Biochemist: A binder has to displace water from a surface where greasy side chains lie among charged ones, and burying a charge without a partner is costly. Here that surface belongs to an SMI1 / KNR4 family protein from Gammaproteobacteria, and we start from a 72-residue helical minibinder.

The target: MSLSVDELAEQIAWKPLDEESGETPELFCSTEEQVLALEAFLNTKLPQDYRWFLRSVGMRLIEDRRIEVRVNGISLEFLDWFRDAVDVLTFTMMASDVDDDGDARIPPNLVVMESSISRDLLLLDVSERNYGKIWYMNGFQGEKDWSGHDYEGLVFLANSFTELLGKIVRCGDEIELDAYDSE

The starting design: DSEIVRKINLMKAIVKQMKKDGISLGEYEDDFDATYALFDMYKGGMYDELEEVLEKLDNGEMTLEEFLELIN

In silico complex, binder last:
Amino acid sequence: MSLSVDELAEQIAWKPLDEESGETPELFCSTEEQVLALEAFLNTKLPQDYRWFLRSVGMRLIEDRRIEVRVNGISLEFLDWFRDAVDVLTFTMMASDVDDDGDARIPPNLVVMESSISRDLLLLDVSERNYGKIWYMNGFQGEKDWSGHDYEGLVFLANSFTELLGKIVRCGDEIELDAYDSE
Amino acid sequence: DSEIVRKINLMKAIVKQMKKDGISLGEYEDDFDATYALFDMYKGGMYDELEEVLEKLDNGEMTLEEFLELIN
Repeated sequence: MSLSVDELAEQIAWKPLDEESGETPELFCSTEEQVLALEAFLNTKLPQDYRWFLRSVGMRLIEDRRIEVRVNGISLEFLDWFRDAVDVLTFTMMASDVDDDGDARIPPNLVVMESSISRDLLLLDVSERNYGKIWYMNGFQGEKDWSGHDYEGLVFLANSFTELLGKIVRCGDEIELDAYDSE
Repeated sequence: DSEIVRKINLMKAIVKQMKKDGISLGEYEDDFDATYALFDMYKGGMYDELEEVLEKLDNGEMTLEEFLELIN
């Protein structure tokens, strides 16, 4: 039986909010206006499961602080944060910015859901072909010309945000992925 | 388009100009981190007058050069 995104989110141990500082869930949730601004920038709608997460769960840190991704036997780490729509818009605008040489950090139609301190990227695909898929990109990859749309350097993580959360719930501190050489 | 997008683009421009002028980005490693840090200060309201200044930059009432002189 597959669980819904809200059922899966309830099973994740999010870092407790600090009541002394007045933190409540509402302070970290994205507003409709903010999500609409992100969708307008993307010129498309977000998948409904991720949109729900932005509006209803918001910017959250997973309490155990680490989700380890392994590719070809090499351990990779990404942040255990999920950001609000404003951060996502900021990261996405910066990563998709095309420089004077025509190069960008990410392919078109990808959304930066999180950027680690090492600049690894957790990416949501909103292209028609791959809509809803989740990718991981190593932070050491520089800008390049993505006009070929070959997704070099991207590692497939999940078919949807809901599936990603399902992997987090089942794997605890570690997510093992089928390793592909995506050349 | 949206006010959020315009503010983000403005902060990218500020960081670019700071680098051109040899102004230190502090502890930030590159433009990405510096741009996000400026936006995070705006988003958090840490500098109350920052929003007013950014609005003046966005609408052309203040030049980027004038802003950089203000924060030096």

Structural biologist: Every structure and outcome here is computed, so my verdicts describe predicted interfaces that no experiment has checked. Each candidate is built on the working design, the best so far, and compared with it.

Biochemist: Evaluate the effect of I8L, D33L and Y36I on the binder's affinity.

Structural biologist: Predicted affinity decreases. The swaps reshape position 8 on the binder's first helix and replace an acid and a phenol on its second with aliphatic groups. Neither this candidate nor the start docks reliably, so contacts cannot explain the drop.

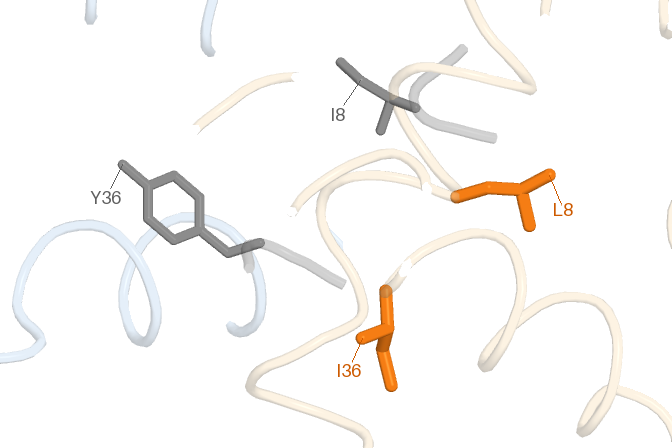
Y36I and I8L are overlaid with old side chains in gray and new in orange; target residues, blue in these close-ups, are too distant to appear here. Dashes in these pictures mark polar contacts in a single prediction; only those that persist from model to model count as bonds in the text.

Biochemist: What is the net effect of I8L, F32P and D58N?

Structural biologist: A net loss in predicted binding, again with no dependable placement. Proline lacks the backbone NH that a helix uses, so it may distort the binder's second helix, but I can't separate it from the swaps on the first and third.

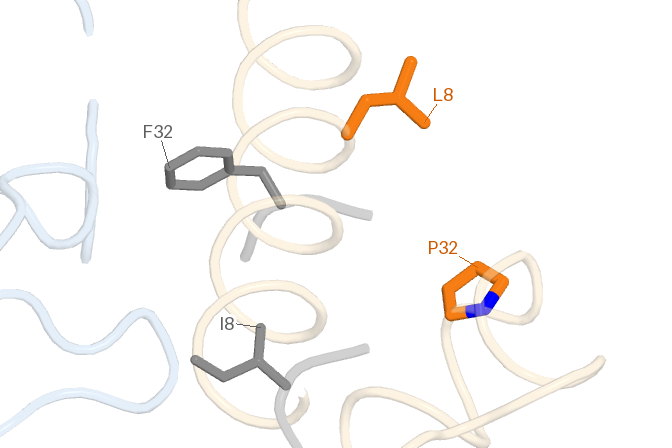
F32P and I8L are shown in overlay, with no target residue near enough to draw.

Biochemist: Do N9S, D30N and Y36W push affinity up or down?

Structural biologist: Down, in the prediction. The binder gets a shorter polar side chain at 9, a neutral loop residue at 30 and a larger ring at 36. Its position on the target stays uncertain, leaving the cause open.

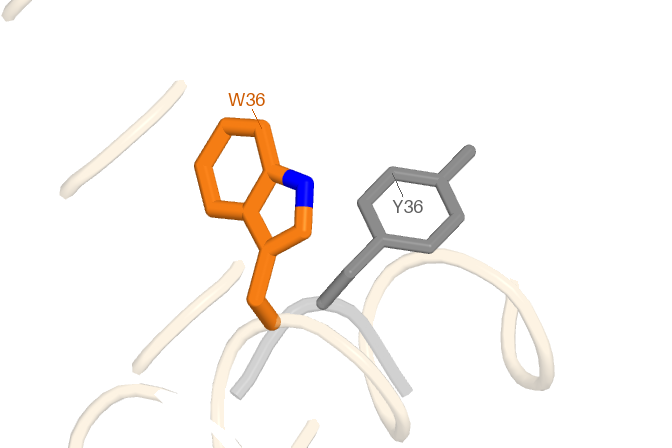
Y36W is shown in overlay, with no target residue in drawing range.

Biochemist: Is binding enhanced by I4T, D33F and K43E?

Structural biologist: No, it is predicted to diminish. Binder position 4 turns polar, 33 trades an acid for a ring, and 43 reverses its charge. There are no trustworthy contacts to say which matters.

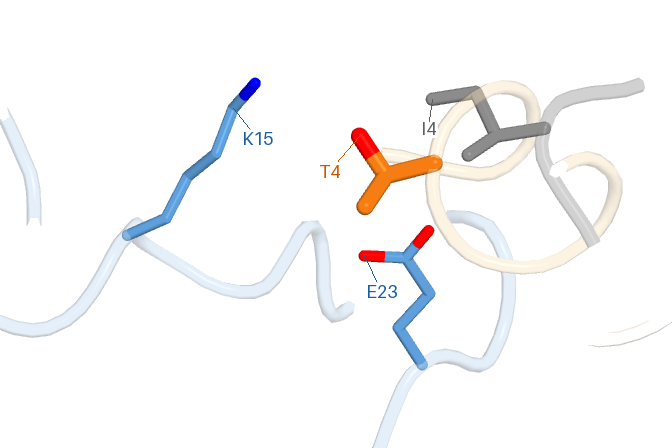
I4T is shown in overlay with target K15 and E23.

Biochemist: Briefly: I8V with F39W, and binding?

Structural biologist: The pair impairs modelled binding. It trims the binder's first helix and adds bulk to its second, without yielding a docking I can interpret. The start remains the working design.

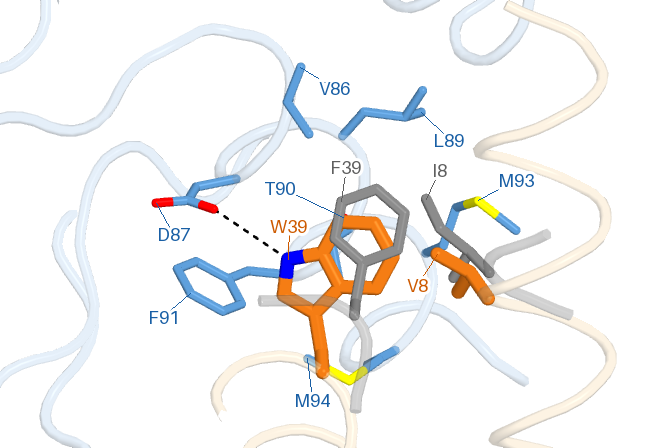
F39W and I8V appear with target V86, D87, L89, T90, F91, M93 and M94.

Biochemist: Evaluate F32W together with F39V.

Structural biologist: Predicted affinity increases greatly, and both swaps enter the working design. The binder now takes a well-defined position, with its W32 against target F91, M94, A95, S115, R119 and L121, while its V39 just grazes target V86 and T90.

The broad indole probably fills that largely hydrophobic pocket better than a phenyl ring, and valine may let the helices approach more closely. Since the swaps come together, neither gets sole credit.

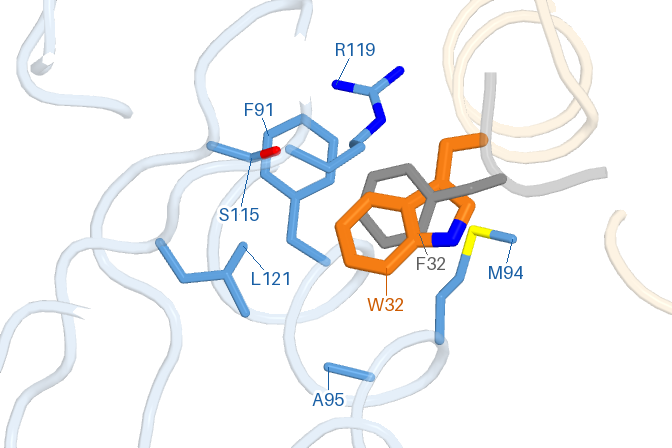
F32W appears with target F91, M94, A95, S115, R119 and L121.

Biochemist: What is the net effect of adding I4V and E29N?

Structural biologist: No net effect is predicted, so neither is kept. Binder residue 4 moves from target Q34 and A37 to V86. Binder loop residue 29 rests against target I117 as either acid or amide, suggesting that this contact needs no charge.

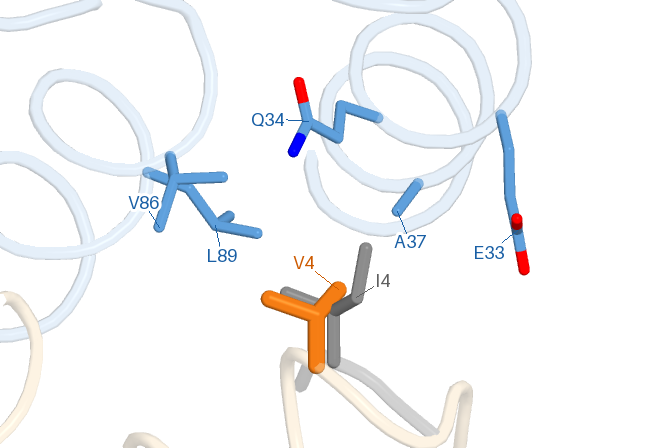
I4V appears with target E33, Q34, A37, V86 and L89.

Biochemist: Which way do I4T, D40Q and G44H push affinity?

Structural biologist: Far down, by prediction, and the binder no longer docks convincingly. Its I4 lies against target Q34 and A37 in the working design, whereas its D40 and G44 have no consistent partners. Threonine may weaken a hydrophobic contact, but that scarcely explains so large a fall.

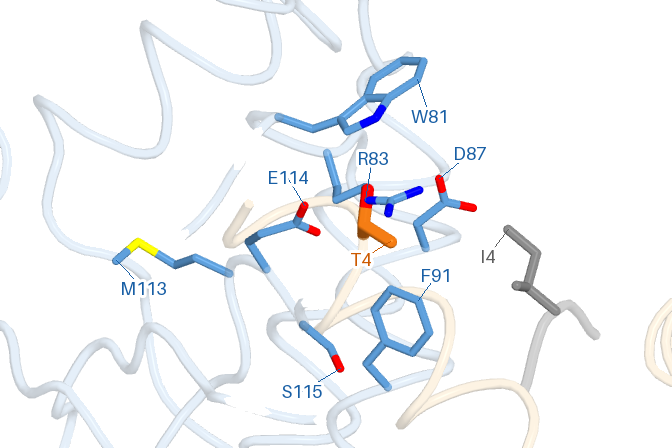
I4T is shown overlaid on the earlier pose, with target residues including W81, R83, D87 and F91.

Biochemist: Does the I8P, W32R and Y36H candidate enhance binding?

Structural biologist: No, expected binding is greatly diminished, and the placement becomes unreliable. In the working design, binder I8 meets target L89, T90 and M93, and binder Y36 leans on target F91 while hydrogen bonding to D87.

Proline could kink the first helix, and histidine may fall short of that acid. Arginine in place of binder W32 would bring a positive charge into a greasy pocket beside target R119. Any of these could contribute.

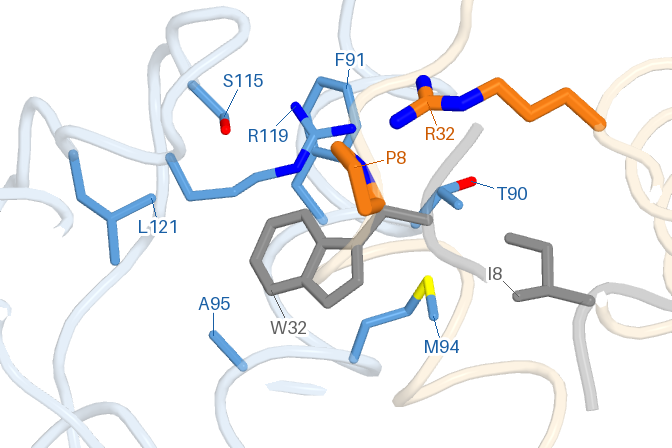
W32R and I8P are overlaid on the earlier pose, with target T90, F91, M94, A95, S115, R119 and L121.

Biochemist: Briefly: I4Y alone?

Structural biologist: No effect on predicted binding, so isoleucine stays. Tyrosine keeps target Q34 and A37 and adds E33 and V86. Binder V5 also gains target F41, while binder E29 loses target I117. Position 4 seems tolerant of size, and touching more residues need not improve an interface.

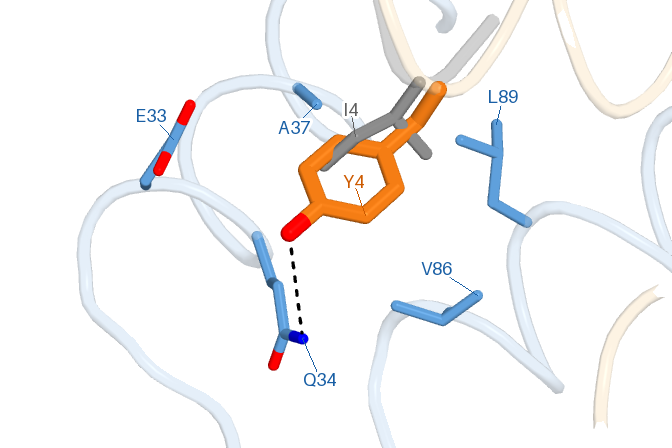
I4Y appears with target E33, Q34, A37, V86 and L89.

Biochemist: Evaluate the effect of G44Y.

Structural biologist: Computed affinity increases, and the swap is carried forward. Glycine at this spot on the binder's second helix has no lasting contact, whereas tyrosine reaches target L27. Covering that leucine may help, and so may replacing a flexible glycine within a helix.

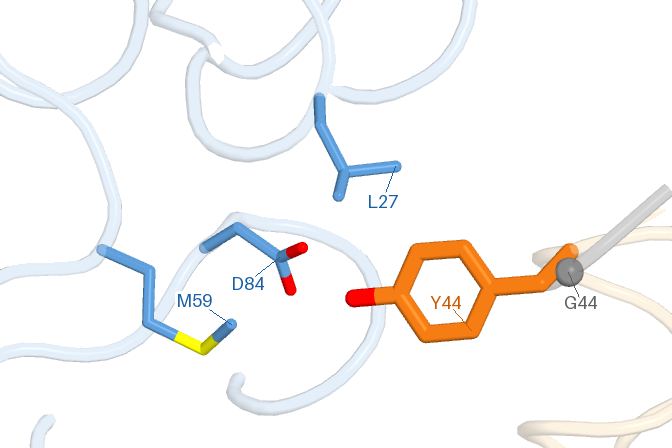
G44Y appears with target L27, M59 and D84.

Biochemist: What is the net result of K12M, D30S and Y44F?

Structural biologist: A net gain in predicted binding, and all three join the working design. Binder K12 touches target M94, hydrogen bonds to the backbone of M93 and forms a salt bridge with D97. Methionine gives up those polar bonds and lies against all three residues. Binder S30 drops the aspartate's salt bridge to target R119, and binder F44 only brushes target L27 and M59.

Elsewhere, binder I4 shifts from target Q34 and A37 to L89, while binder N9 and V39 settle against target M93 and T90 respectively. Closer nonpolar packing plausibly outweighs the lost salt bridges, though no swap is isolated.

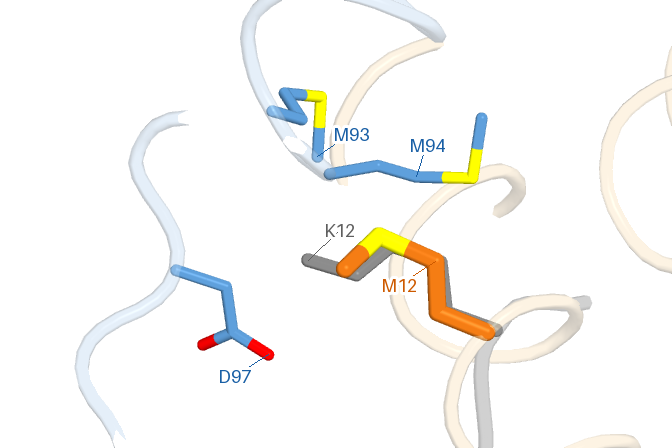
K12M appears with target M93, M94 and D97.

Biochemist: In your view, do N9M, M12Y and W32G move affinity up or down?

Structural biologist: Down, as modelled, so they are left behind. Binder M9 keeps target M93 and adds F41, and binder Y12 keeps the methionine's neighbors and adds a hydrogen bond to target D97. The start of the first helix shifts its contacts toward target E33, Q34 and A37.

Binder G32, however, merely skims target M94. The vacated pocket probably costs more than the new contacts repay, although the binder still docks.

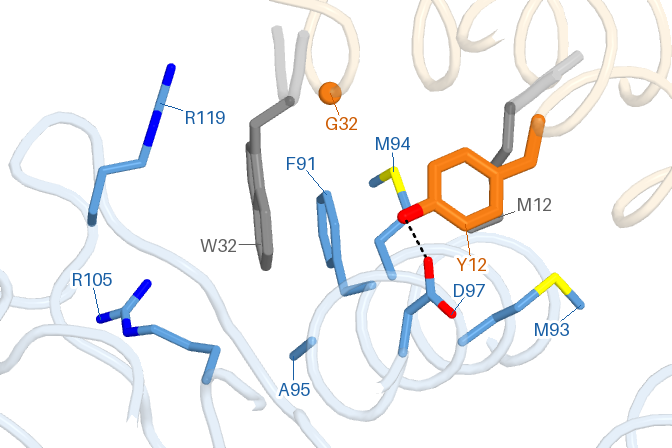
W32G and M12Y appear with target F91, M93, M94, A95, D97, R105 and R119.

Biochemist: Is binding enhanced by V5E with W32P?

Structural biologist: No, predicted binding falls sharply, and no clear docking survives. Binder V5 normally covers target L89 and M93, which are poor partners for a carboxylate. Proline removes the indole and may also bend the second helix. Either the added charge or the bend could explain why this candidate fares worse than the one with glycine at 32.

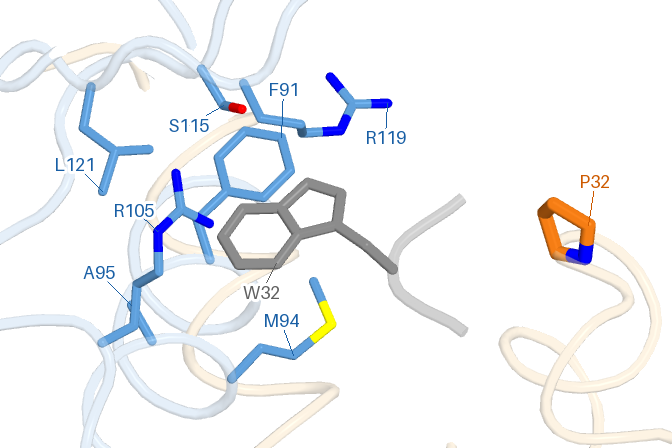
W32P is overlaid on the earlier pose, with target F91, M94, A95, R105, S115, R119 and L121.

Biochemist: Briefly: K16N with T35F?

Structural biologist: They severely impair modelled binding and leave the binder's position in doubt. Asparagine cannot keep the salt bridge from binder K16 to target D97. Binder T35 already sits against target M94, so a phenyl ring may not fit. I can't divide the blame.

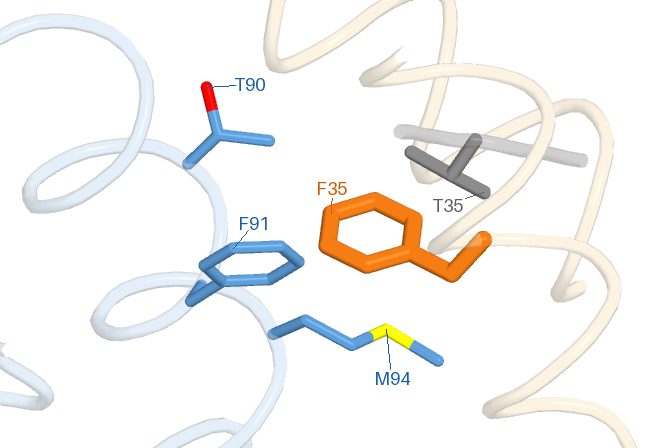
T35F appears with target T90, F91 and M94.

Biochemist: Evaluate V5L, Y36R and K43L.

Structural biologist: Predicted affinity decreases greatly, and the working design stands. Binder L5 retains target L89 and M93 and adds F41. Binder Y36 hydrogen bonds to both target R83 and D87; arginine keeps the F91 contact and pairs with D87, but puts its positive charge close to R83.

Binder L43 still touches target V86, yet loses the lysine's salt bridges to D84 and D87. Binder W32 also slips off target S115, and binder I4 trades target L89 for Q34. Poorer charge matching is the likeliest cause, though the swaps are not tested separately.

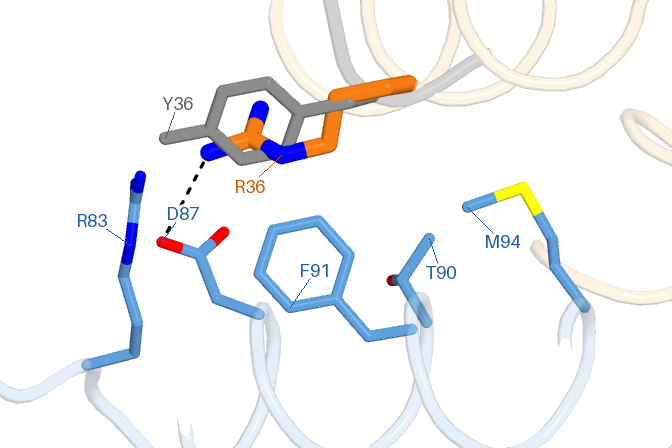
Y36R appears with target R83, D87, T90, F91 and M94.

Biochemist: Which design comes out best overall?

Structural biologist: The one carrying K12M, D30S, F32W, F39V and G44F, with position 44 reached by way of tyrosine. It is predicted to bind far better than the start, through a confidently modelled interface.

Its sequence: DSEIVRKINLMMAIVKQMKKDGISLGEYESDWDATYALVDMYKFGMYDELEEVLEKLDNGEMTLEEFLELIN

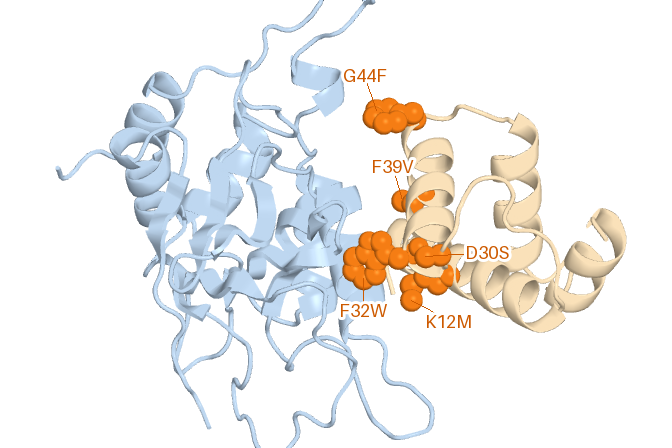
The whole final complex shows the target in pale blue and the binder in pale orange, with side chains that differ from the start as orange spheres.

Biochemist: So what does this target want from a binder?

Structural biologist: The predictions favor two helices laid along the target's helical stretch from V86 to A95. On the binder's first helix, nonpolar I4, V5, I8 and M12 cover target L89, T90, M93 and M94, with some freedom of size at 4, while binder K16 pairs with target D97.

On the second helix, they favor tryptophan at 32 for the pocket between target F91, M94 and L121, compact side chains at 35 and 39, and an aromatic ring over glycine at 44. The target's charged cluster of R83, D84 and D87 suits a neutral hydrogen-bonding ring at binder position 36 and a positive charge at 43.

Mostly on the evidence of combined swaps, the predictions argue against proline in these helices, an emptied pocket, bulk at 35, charges facing the greasy patches, a positive group beside target R83, and loss of the binder's lysines at 16 and 43.